Q: The target is a chemotaxis protein from an unclassified Campylobacter, possibly just one domain.

Target sequence: MDNNLLQQNDEHIVRALEKINSAIKNFIDMSKDEPKFKEYYIELTSIGQEIFKLHEKFHSEFKELGDCKEKFYGKCDKTTLA

Starting antibody Fv: VH: QVQLVQSGAEVKKPGASVKVSCKASGYNFTSYHISWVRQAPGQGLEWMGVIYKDGSTDYAQKLQGRVTMTTDTSTSTAYMELRSLRSDDTAVYYCARVKPFRFDVWGQGTTVTVSS VL: DIQMTQSPSSLSASVGDRVTITCRASEDVVFLVSWYQQKPGKAPKLLIYAANYLQTGVPSRFSGSGSGTDFTLTISSLQPEDFATYYCQQSLDLYTFGQGTKLEIK

A model of the two together, with the target as the first chain:
């Protein structure tokens, strides 16, 4: 398994969650003046929760993600996978 | 072990500046954001700001203009500088690692005392 | 800014009690609330995130619930080591902590 690709995919999923969060916040703000936008942030929240659930499952299967694992990677401070 | 280790206690006079360091170890420093939180004696936690892994920042509105957060990726160290110190800046200052929707690892805290 | 208001501000309880602490957001924060425990002289410790996810290494007697504006932290059977101050935090729009709830031994 390519541990660099595993780490890259984790970073992509995290960025997607951050972008979804930003969009949810914007739709909440818009819904204060235009109640129809509540539907969008409700739907987007459901999507974000499913992605977050998948992300948590991914980390439960690959517990070394984000943490240093000296035996496999040889570095701790700038680890490609901590 | 994932760990954040902060610089030692500081005593400052009003009007001075303080720069607190936060050395990360045990994880890929460039993969996560760092947030700073302070706590005045006997008070609750106050969010100060975040430095993102890309080097950009967001600061609490109350501190905008007085705070600067930076990182040095070559040493895996985050820095928080607070300028124009006042007596009500007396607090314990914490750094924390940011994961999606949580601060999962915290530094031990740095006491900053501002007194004449 | 989103404000987080905890209730109660302080609470006295006995070992073995079930304890519930609440947190109310001034705006809809969907599910983006985390909970922290802090003992005197120590850094805060993450307990719960995304409303109901338990942080690794945290005892299962801790649980979280809620969505929208109302969130709860529950300790099902209080232990001596659980006497501390508890903080909620929203993470939808930057970060805001609640004012804290001090849990003391009766």
């Amino acid at each position: 398994m390519d541990n660099n690709l595993l780490q890259q995919n984790d970073e992509h999923i995290v960025r997607a969650l951050e972008k979804i969060n930003s969009a949810i916040k914007n739709f909440i703000d818009m819904s204060k003046d235009e109640p129809k936008f509540k539907e969008y942030y409700i739907e987007l929240t459901s999507i974000g929760q499913e992605i977050f659930k998948l992300h948590e499952k991914f980390h439960s299967e690959f517990k070394e993600l984000g943490d240093c694992k000296e035996k496999f990677y040889g570095k701790c401070d700038k680890t490609t996978l901590a | 072990q994932v760990q954040l280790v902060q610089s030692g206690a500081e005593v400052k006079k009003p009007g001075a500046s303080v720069k607190v360091s936060c050395k990360a170890s045990g994880y890929n420093f460039t993969s996560y954001h760092i947030s700073w939180v302070r706590q005045a004696p006997g008070q609750g936690l106050e969010w100060m700001g975040v430095i993102y892994k890309d080097g950009s920042t967001d600061y609490a509105q109350k501190l905008q203009g007085r705070v600067t957060m930076t990182t040095d990726t070559s040493t895996s160290t985050a820095y928080m500088e607070l300028r124009s110190l006042r007596s009500d800046d007396t607090a314990v200052y914490y750094c924390a690692r940011v994961k999606p929707f949580r601060f999962d690892v915290w530094g031990q805290g740095t006491t900053v005392t501002v007194s004449s | 800014d989103i404000q987080m208001t905890q209730s109660p501000s302080s609470l006295s309880a006995s070992v073995g009690d079930r304890v519930t602490i609440t947190c109310r957001a001034s705006e809809d924060v969907v599910f983006l609330v985390s909970w922290y425990q802090q003992k005197p002289g120590k850094a805060p410790k993450l307990l719960i995130y995304a409303a109901n996810y338990l942080q690794t290494g945290v005892p299962s007697r801790f649980s979280g619930s809620g969505s929208g504006t109302d969130f709860t932290l529950t300790i099902s059977s209080l232990q001596p080591e659980d006497f501390a101050t508890y903080y909620c935090q929203q993470s939808l729009d930057l970060y805001t902590f609640g004012q804290g709830t001090k849990l003391e031994i009766k």

A: Every structure and binding outcome here comes from prediction, not measurement.

Q: Numbering each chain sequentially, with H: for heavy, L: for light and target residues unprefixed, what comes of H:Tyr27 to Ile, H:Lys53 to Leu and L:Tyr53 to Ser?

A: The calculation strongly disfavors them, and no reliable complex emerges. The heavy-chain residues only graze the target, but L:Tyr53 in CDR-L2 rests against Phe52 and Glu56, a surface serine is probably too small to cover.

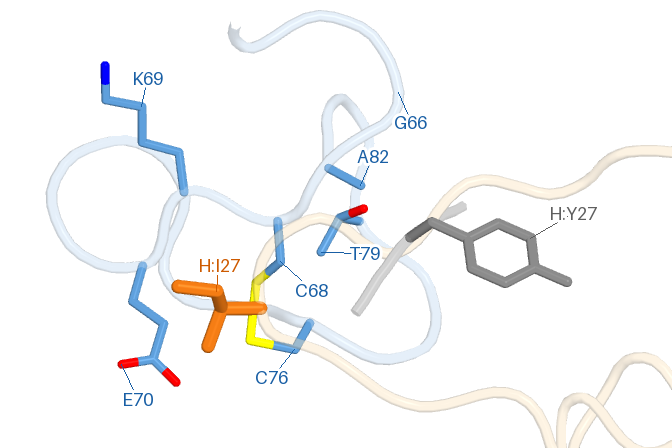
H:Tyr27 to Ile on the earlier pose, near Gly66, Cys68 and Cys76, with the old side chain gray, the new orange and target residues blue. The close-ups each come from a single predicted structure, whose polar contacts are dashed; only those that persist from model to model count as bonds in the text.

Q: What about H:Asn28 to Tyr, H:Pro100 to Met and L:Tyr53 to Ile?

A: These are heavily disfavored too, leaving the placement uncertain. Originally H:Asn28 brushes Gly66 and H:Pro100 lies against Val14. Losing proline may loosen CDR-H3, though the mutations cannot be judged separately.

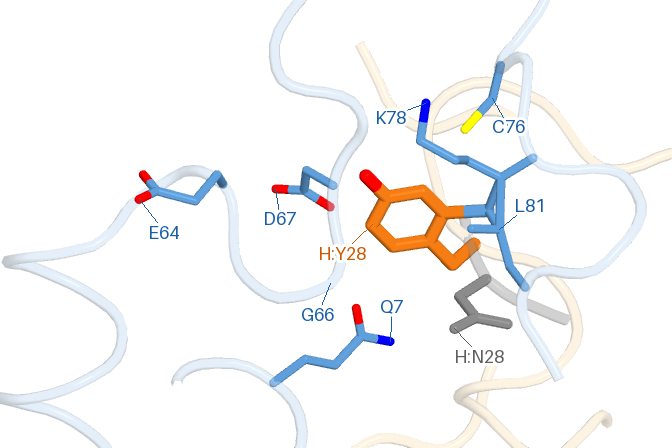
H:Asn28 to Tyr near Gln7, Gly66 and Asp67.

Q: And H:Tyr27 to Lys, H:Arg102 to Gln, L:Glu27 to Gly and L:Tyr49 to Gln?

A: The set is strongly disfavored, with no dependable pose. It removes the charges pairing H:Arg102 with Glu56 and L:Glu27 with Lys25 and Lys32, plus a framework ring lying on Phe52. Any of these could matter.

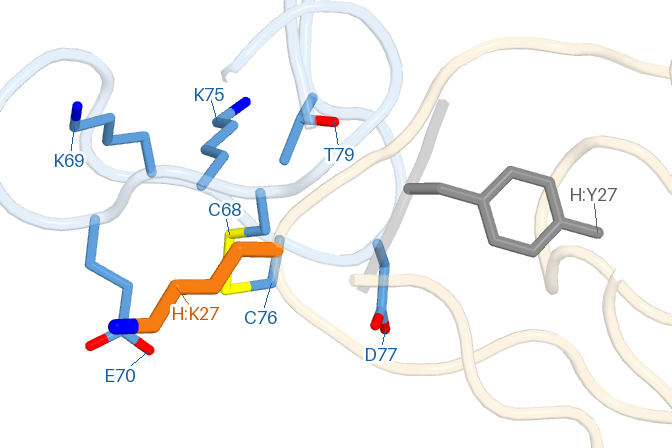
H:Tyr27 to Lys on the earlier pose, near Cys68, Cys76 and Asp77.

Q: How do H:Tyr32 to Leu and L:Leu92 to Arg fare?

A: The calculation disfavors them sharply and cannot settle the complex. H:Tyr32 normally touches Gly66, while L:Leu92 in CDR-L3 nestles against Ile24 and Lys25. Arginine there plausibly brings positive charge too near that lysine.

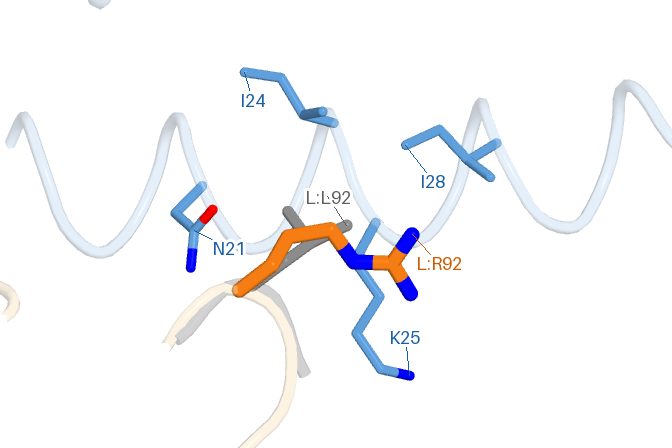
L:Leu92 to Arg beside Asn21, Ile24 and Lys25.

Q: Next come H:Gly26 to Phe, H:Tyr27 to Val, L:Glu27 to Arg and L:Tyr49 to Phe.

A: They are strongly disfavored, again without a trustworthy pose. Arginine may repel Lys25 and Lys32, and L:Phe49 lacks the hydroxyl that bonds to Glu56. Replacing H:Gly26 might also disturb its backbone hydrogen bond with Cys68.

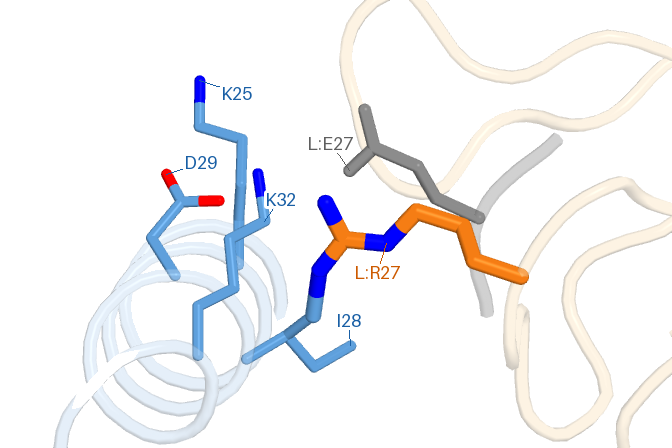
L:Glu27 to Arg near Lys25, Asp29 and Lys32.

Q: What happens with H:Arg102 to Tyr and L:Tyr53 to Met?

A: The pair is heavily disfavored, and its position is unresolved. Both original residues contact Glu56, so giving up a salt bridge and an aromatic ring together may weaken that patch.

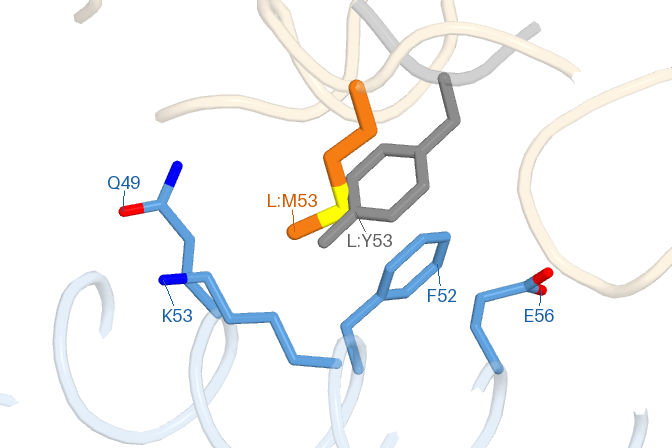
L:Tyr53 to Met near Phe52 and Glu56.

Q: And H:Phe101 to Tyr with L:Tyr49 to Arg?

A: This round is disfavored, so the start remains the baseline. H:Tyr101 in CDR-H3 keeps Asn21 and Phe52 and adds Leu17. L:Arg49 stays on Phe52 and trades a hydrogen bond to Glu56 for a salt bridge, while L:Tyr53 loses Glu56. These contacts do not clearly explain the decline.

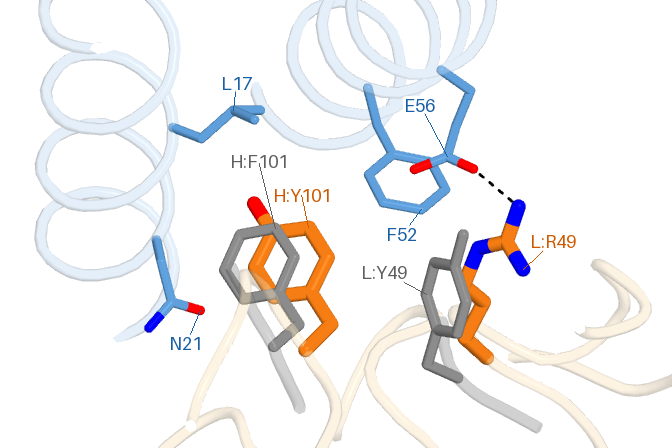
H:Phe101 to Tyr and L:Tyr49 to Arg with Leu17, Asn21, Phe52 and Glu56.

Q: What about H:Tyr52 to Lys and L:Val30 to Thr?

A: The calculation favors them, and they enter the baseline. Neither residue at H:52 in CDR-H2 makes a lasting contact. L:Thr30 in CDR-L1 keeps Thr45 but leaves Ile24. Meanwhile H:Phe101 gains Leu17, L:Asp28 gains Ile28 and L:Phe31 gains Phe52, so the benefit may be indirect.

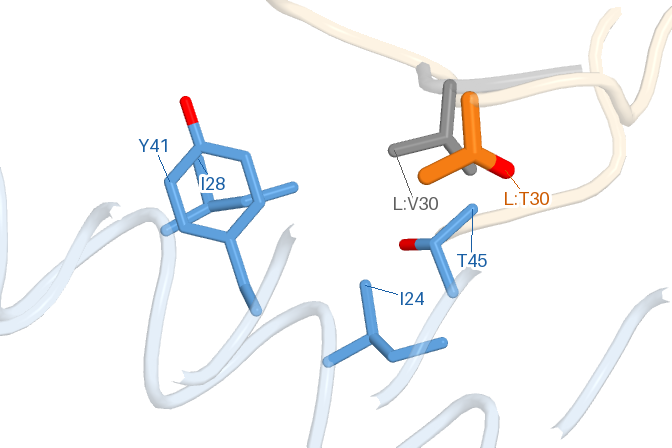
L:Val30 to Thr among Ile24, Ile28, Tyr41 and Thr45.

Q: Then H:His33 to Asn, H:Arg102 to Glu and L:Thr30 to Ile?

A: They are strongly disfavored. L:Ile30 regains Ile24, but H:33 loses its hydrogen bond to Glu18 and H:102 its salt bridge to Glu56, which glutamate would likely repel. The binder shifts, and H:Phe101 leaves Phe52.

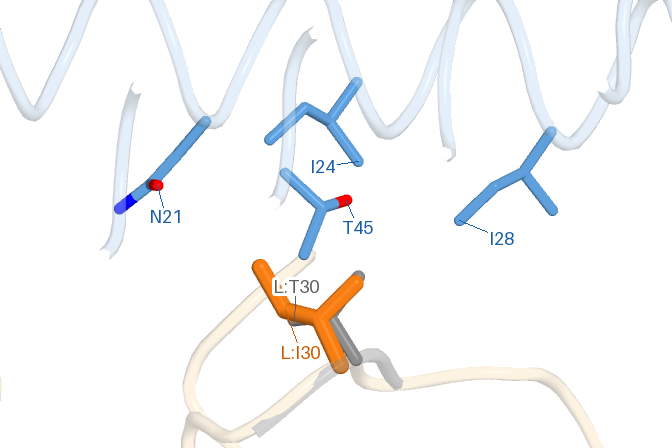
L:Thr30 to Ile near Ile24 and Thr45.

Q: How about L:Val29 to Ile and L:Phe31 to Trp?

A: The calculation is essentially indifferent, so neither is kept. L:29 makes no steady contact either way. Tryptophan retains Gln49 but drops Thr45 and Phe52, so the larger ring brings no evident advantage here.

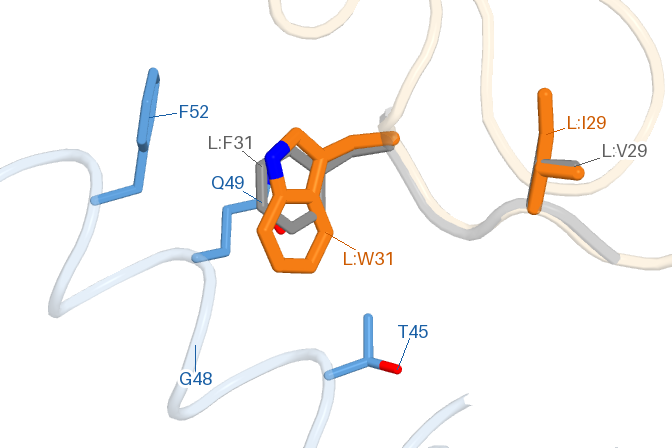
L:Phe31 to Trp and L:Val29 to Ile, with Thr45, Gln49 and Phe52.

Q: And H:His33 to Asp, H:Lys99 to Arg, H:Phe101 to Tyr and L:Phe31 to Trp?

A: This combination is favored and becomes the baseline. In a shifted pose, H:Asp33 in CDR-H1 swaps the Glu18 hydrogen bond for a salt bridge with Arg15, though Glu18's like charge stays close. H:Arg99 pairs with Glu56 and lies against His59, where lysine had no steady partner. H:Tyr101 meets Asn21 and Phe52, and L:Trp31 meets Gln49. The new charge pairs may explain the gain, but neither is tested alone.

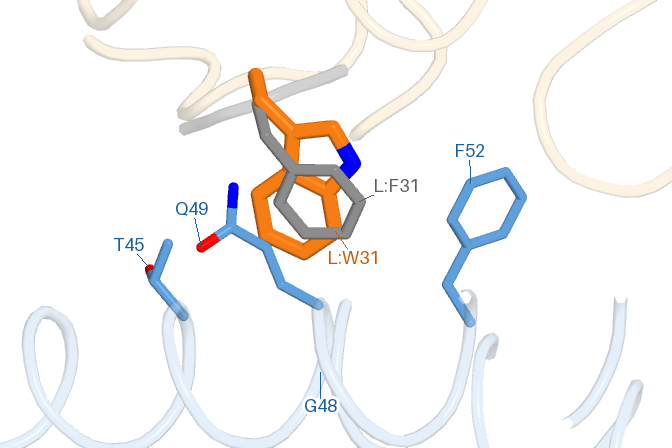
L:Phe31 to Trp near Thr45, Gln49 and Phe52.

Q: What do L:Glu27 to Asp and L:Asp93 to Ser do?

A: They are neither favored nor disfavored, and the baseline stands. The shorter acid still bridges Lys25 and Lys32, and serine still touches Lys25. Charge at L:93 appears dispensable here.

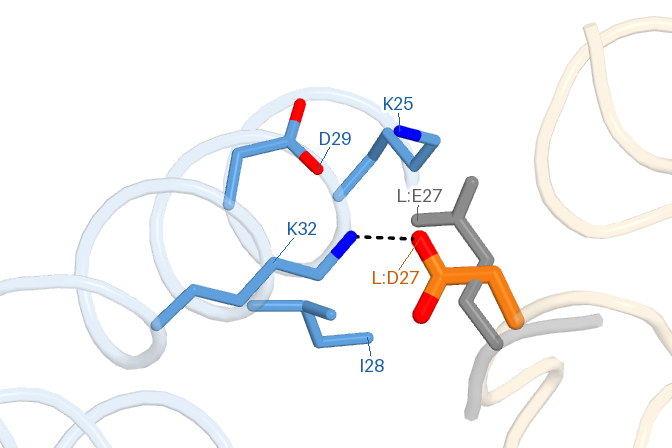
L:Glu27 to Asp beside Lys25, Asp29 and Lys32.

Q: What about H:Tyr101 to Leu, L:Val29 to Ile, L:Trp31 to Phe and L:Asp93 to Ser?

A: The calculation strongly disfavors them and finds no convincing pose. The light-chain residues are all tolerated in earlier rounds, so suspicion falls on H:Leu101, which lacks a ring to set against Asn21 and Phe52.

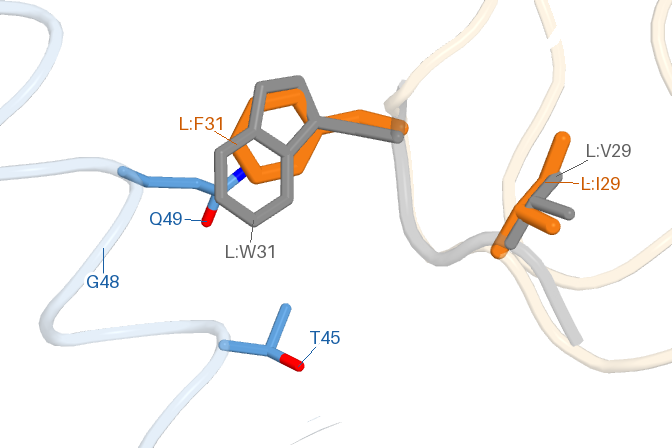
L:Trp31 to Phe and L:Val29 to Ile on the earlier pose, near Thr45 and Gln49.

Q: And H:Lys53 to Ser, L:Val29 to Ile and L:Leu32 to Pro?

A: These are favored and carried forward. H:Ser53 in CDR-H2 replaces a salt bridge to Glu11 with hydrogen bonds to both Glu11 and Arg15; a neutral hydroxyl may suit those opposite charges. L:Ile29 just reaches Ile28, and L:Pro32 gives up a faint contact with Asn21. Elsewhere, H:Asn28 bonds to Asp67, and L:Asp28 and L:Thr30 settle against Tyr41. The credit cannot be divided.

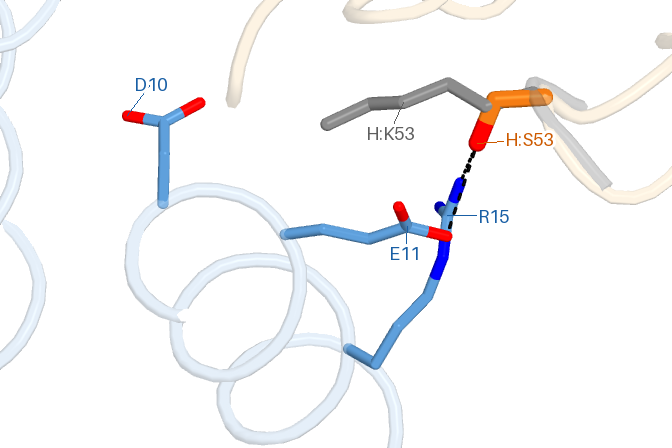
H:Lys53 to Ser beside Asp10, Glu11 and Arg15.

Q: Next are H:Tyr27 to Leu, L:Asp28 to Glu, L:Tyr53 to Phe and L:Asp93 to Glu.

A: The calculation shows no real preference, leaving the baseline unchanged. H:27 stays peripheral and L:Glu93 stays on Lys25. L:Glu28 loses the Tyr41 hydrogen bond but adds Ile28, L:Phe53 keeps Phe52 and adds Lys53, and H:Asn28 leaves Asp67. Gains and losses may cancel.

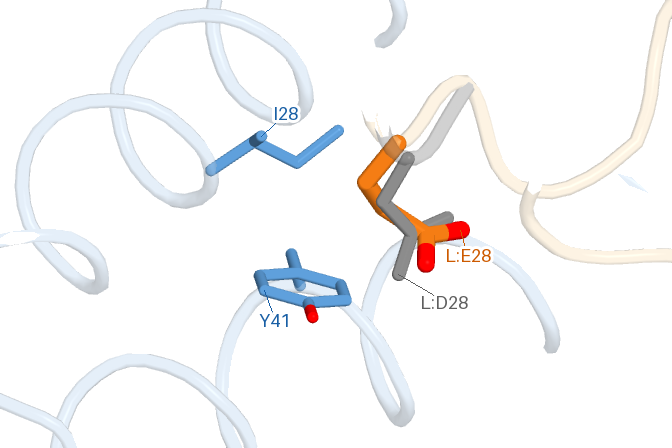
L:Asp28 to Glu beside Ile28 and Tyr41.

Q: How do H:Arg99 to Gln, L:Thr30 to Asn and L:Leu92 to Asn fare?

A: They are heavily disfavored. H:Gln99 still bonds to His59 but loses the Glu56 salt bridge. L:Asn92 only skims Asn21 and Lys25, whereas leucine fits against both and Ile24. L:Asn30 leaves Tyr41, gaining Ile24 and a hydrogen bond to Thr45, apparently too little to compensate.

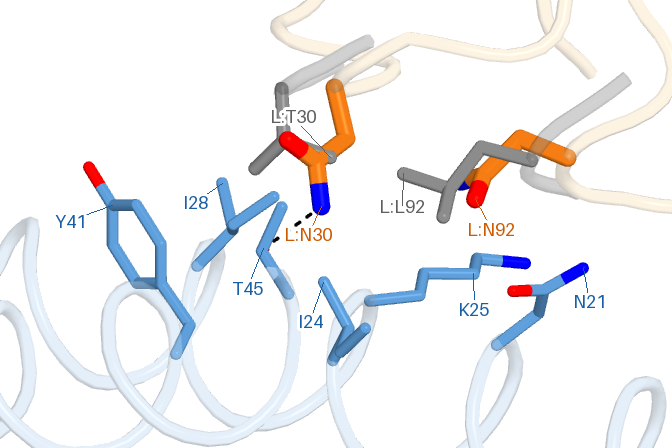
L:Thr30 to Asn and L:Leu92 to Asn among Asn21, Ile24, Lys25, Tyr41 and Thr45.

Q: And L:Glu27 to Leu, L:Asp28 to Leu and L:Asp93 to Gly?

A: The calculation strongly disfavors these. The binder moves, with the leucines meeting Tyr41 and Ile42, and L:Gly93 trading Lys25 for a backbone bond to Asn21. The salt bridges to Lys25 and Lys32 vanish, and the new greasy contacts seem a poor substitute.

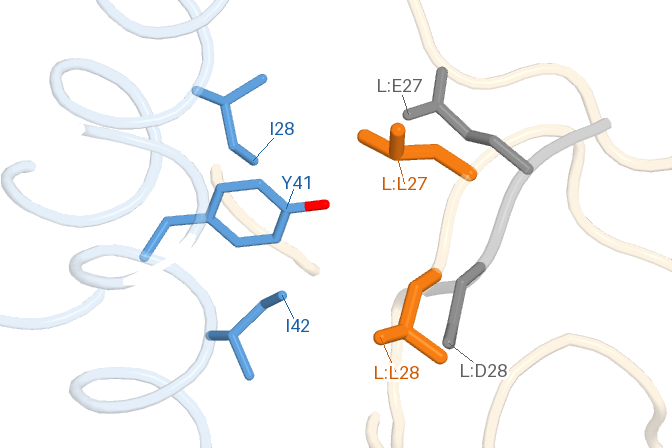
L:Glu27 to Leu and L:Asp28 to Leu near Ile28, Tyr41 and Ile42, with the old binder laid onto the new pose.

Q: Which design comes out best?

A: The baseline from round 14, strongly favored over the start and with a confidently modelled interface. It carries H:Asp33, H:Lys52, H:Ser53, H:Arg99, H:Tyr101, L:Ile29, L:Thr30, L:Trp31 and L:Pro32.

Its sequence: VH: QVQLVQSGAEVKKPGASVKVSCKASGYNFTSYDISWVRQAPGQGLEWMGVIKSDGSTDYAQKLQGRVTMTTDTSTSTAYMELRSLRSDDTAVYYCARVRPYRFDVWGQGTTVTVSS VL: DIQMTQSPSSLSASVGDRVTITCRASEDITWPVSWYQQKPGKAPKLLIYAANYLQTGVPSRFSGSGSGTDFTLTISSLQPEDFATYYCQQSLDLYTFGQGTKLEIK

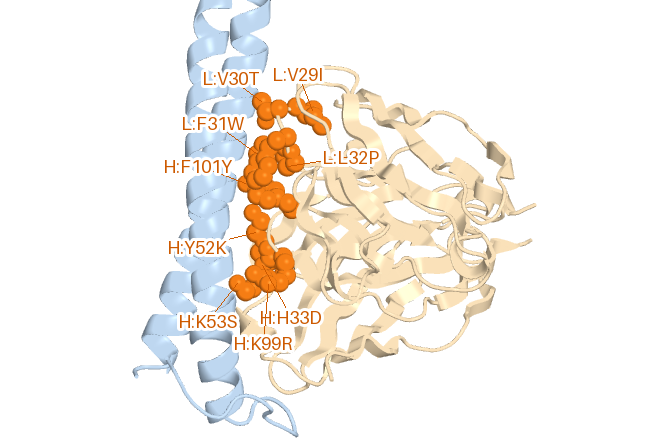
The whole final complex, target pale blue and binder pale orange, with side chains that differ from the start as orange spheres.

Q: What does this target want from a binder?

A: The predictions favor aromatic packing surrounded by matched charges, though individual roles are inferred from grouped mutations. Around Phe52, they favor rings at H:101, L:31, L:49 and L:53, and against Ile24 and Lys25, leucine at L:92.

They also favor arginines at H:99 and H:102 for Glu56, and an acid of either length at L:27 for Lys25 and Lys32. The best design meets Glu11, Arg15 and Glu18 with H:Ser53, H:Asp33 and H:Lys52, and Tyr41 with L:Asp28 and L:Thr30. L:93 tolerates Asp, Glu or Ser.

For predicted binding, avoid neutralizing or reversing the charges facing Glu56, Lys25 and Lys32 at H:99, H:102 and L:27, putting polar side chains at L:92, or stripping the rings from around Phe52.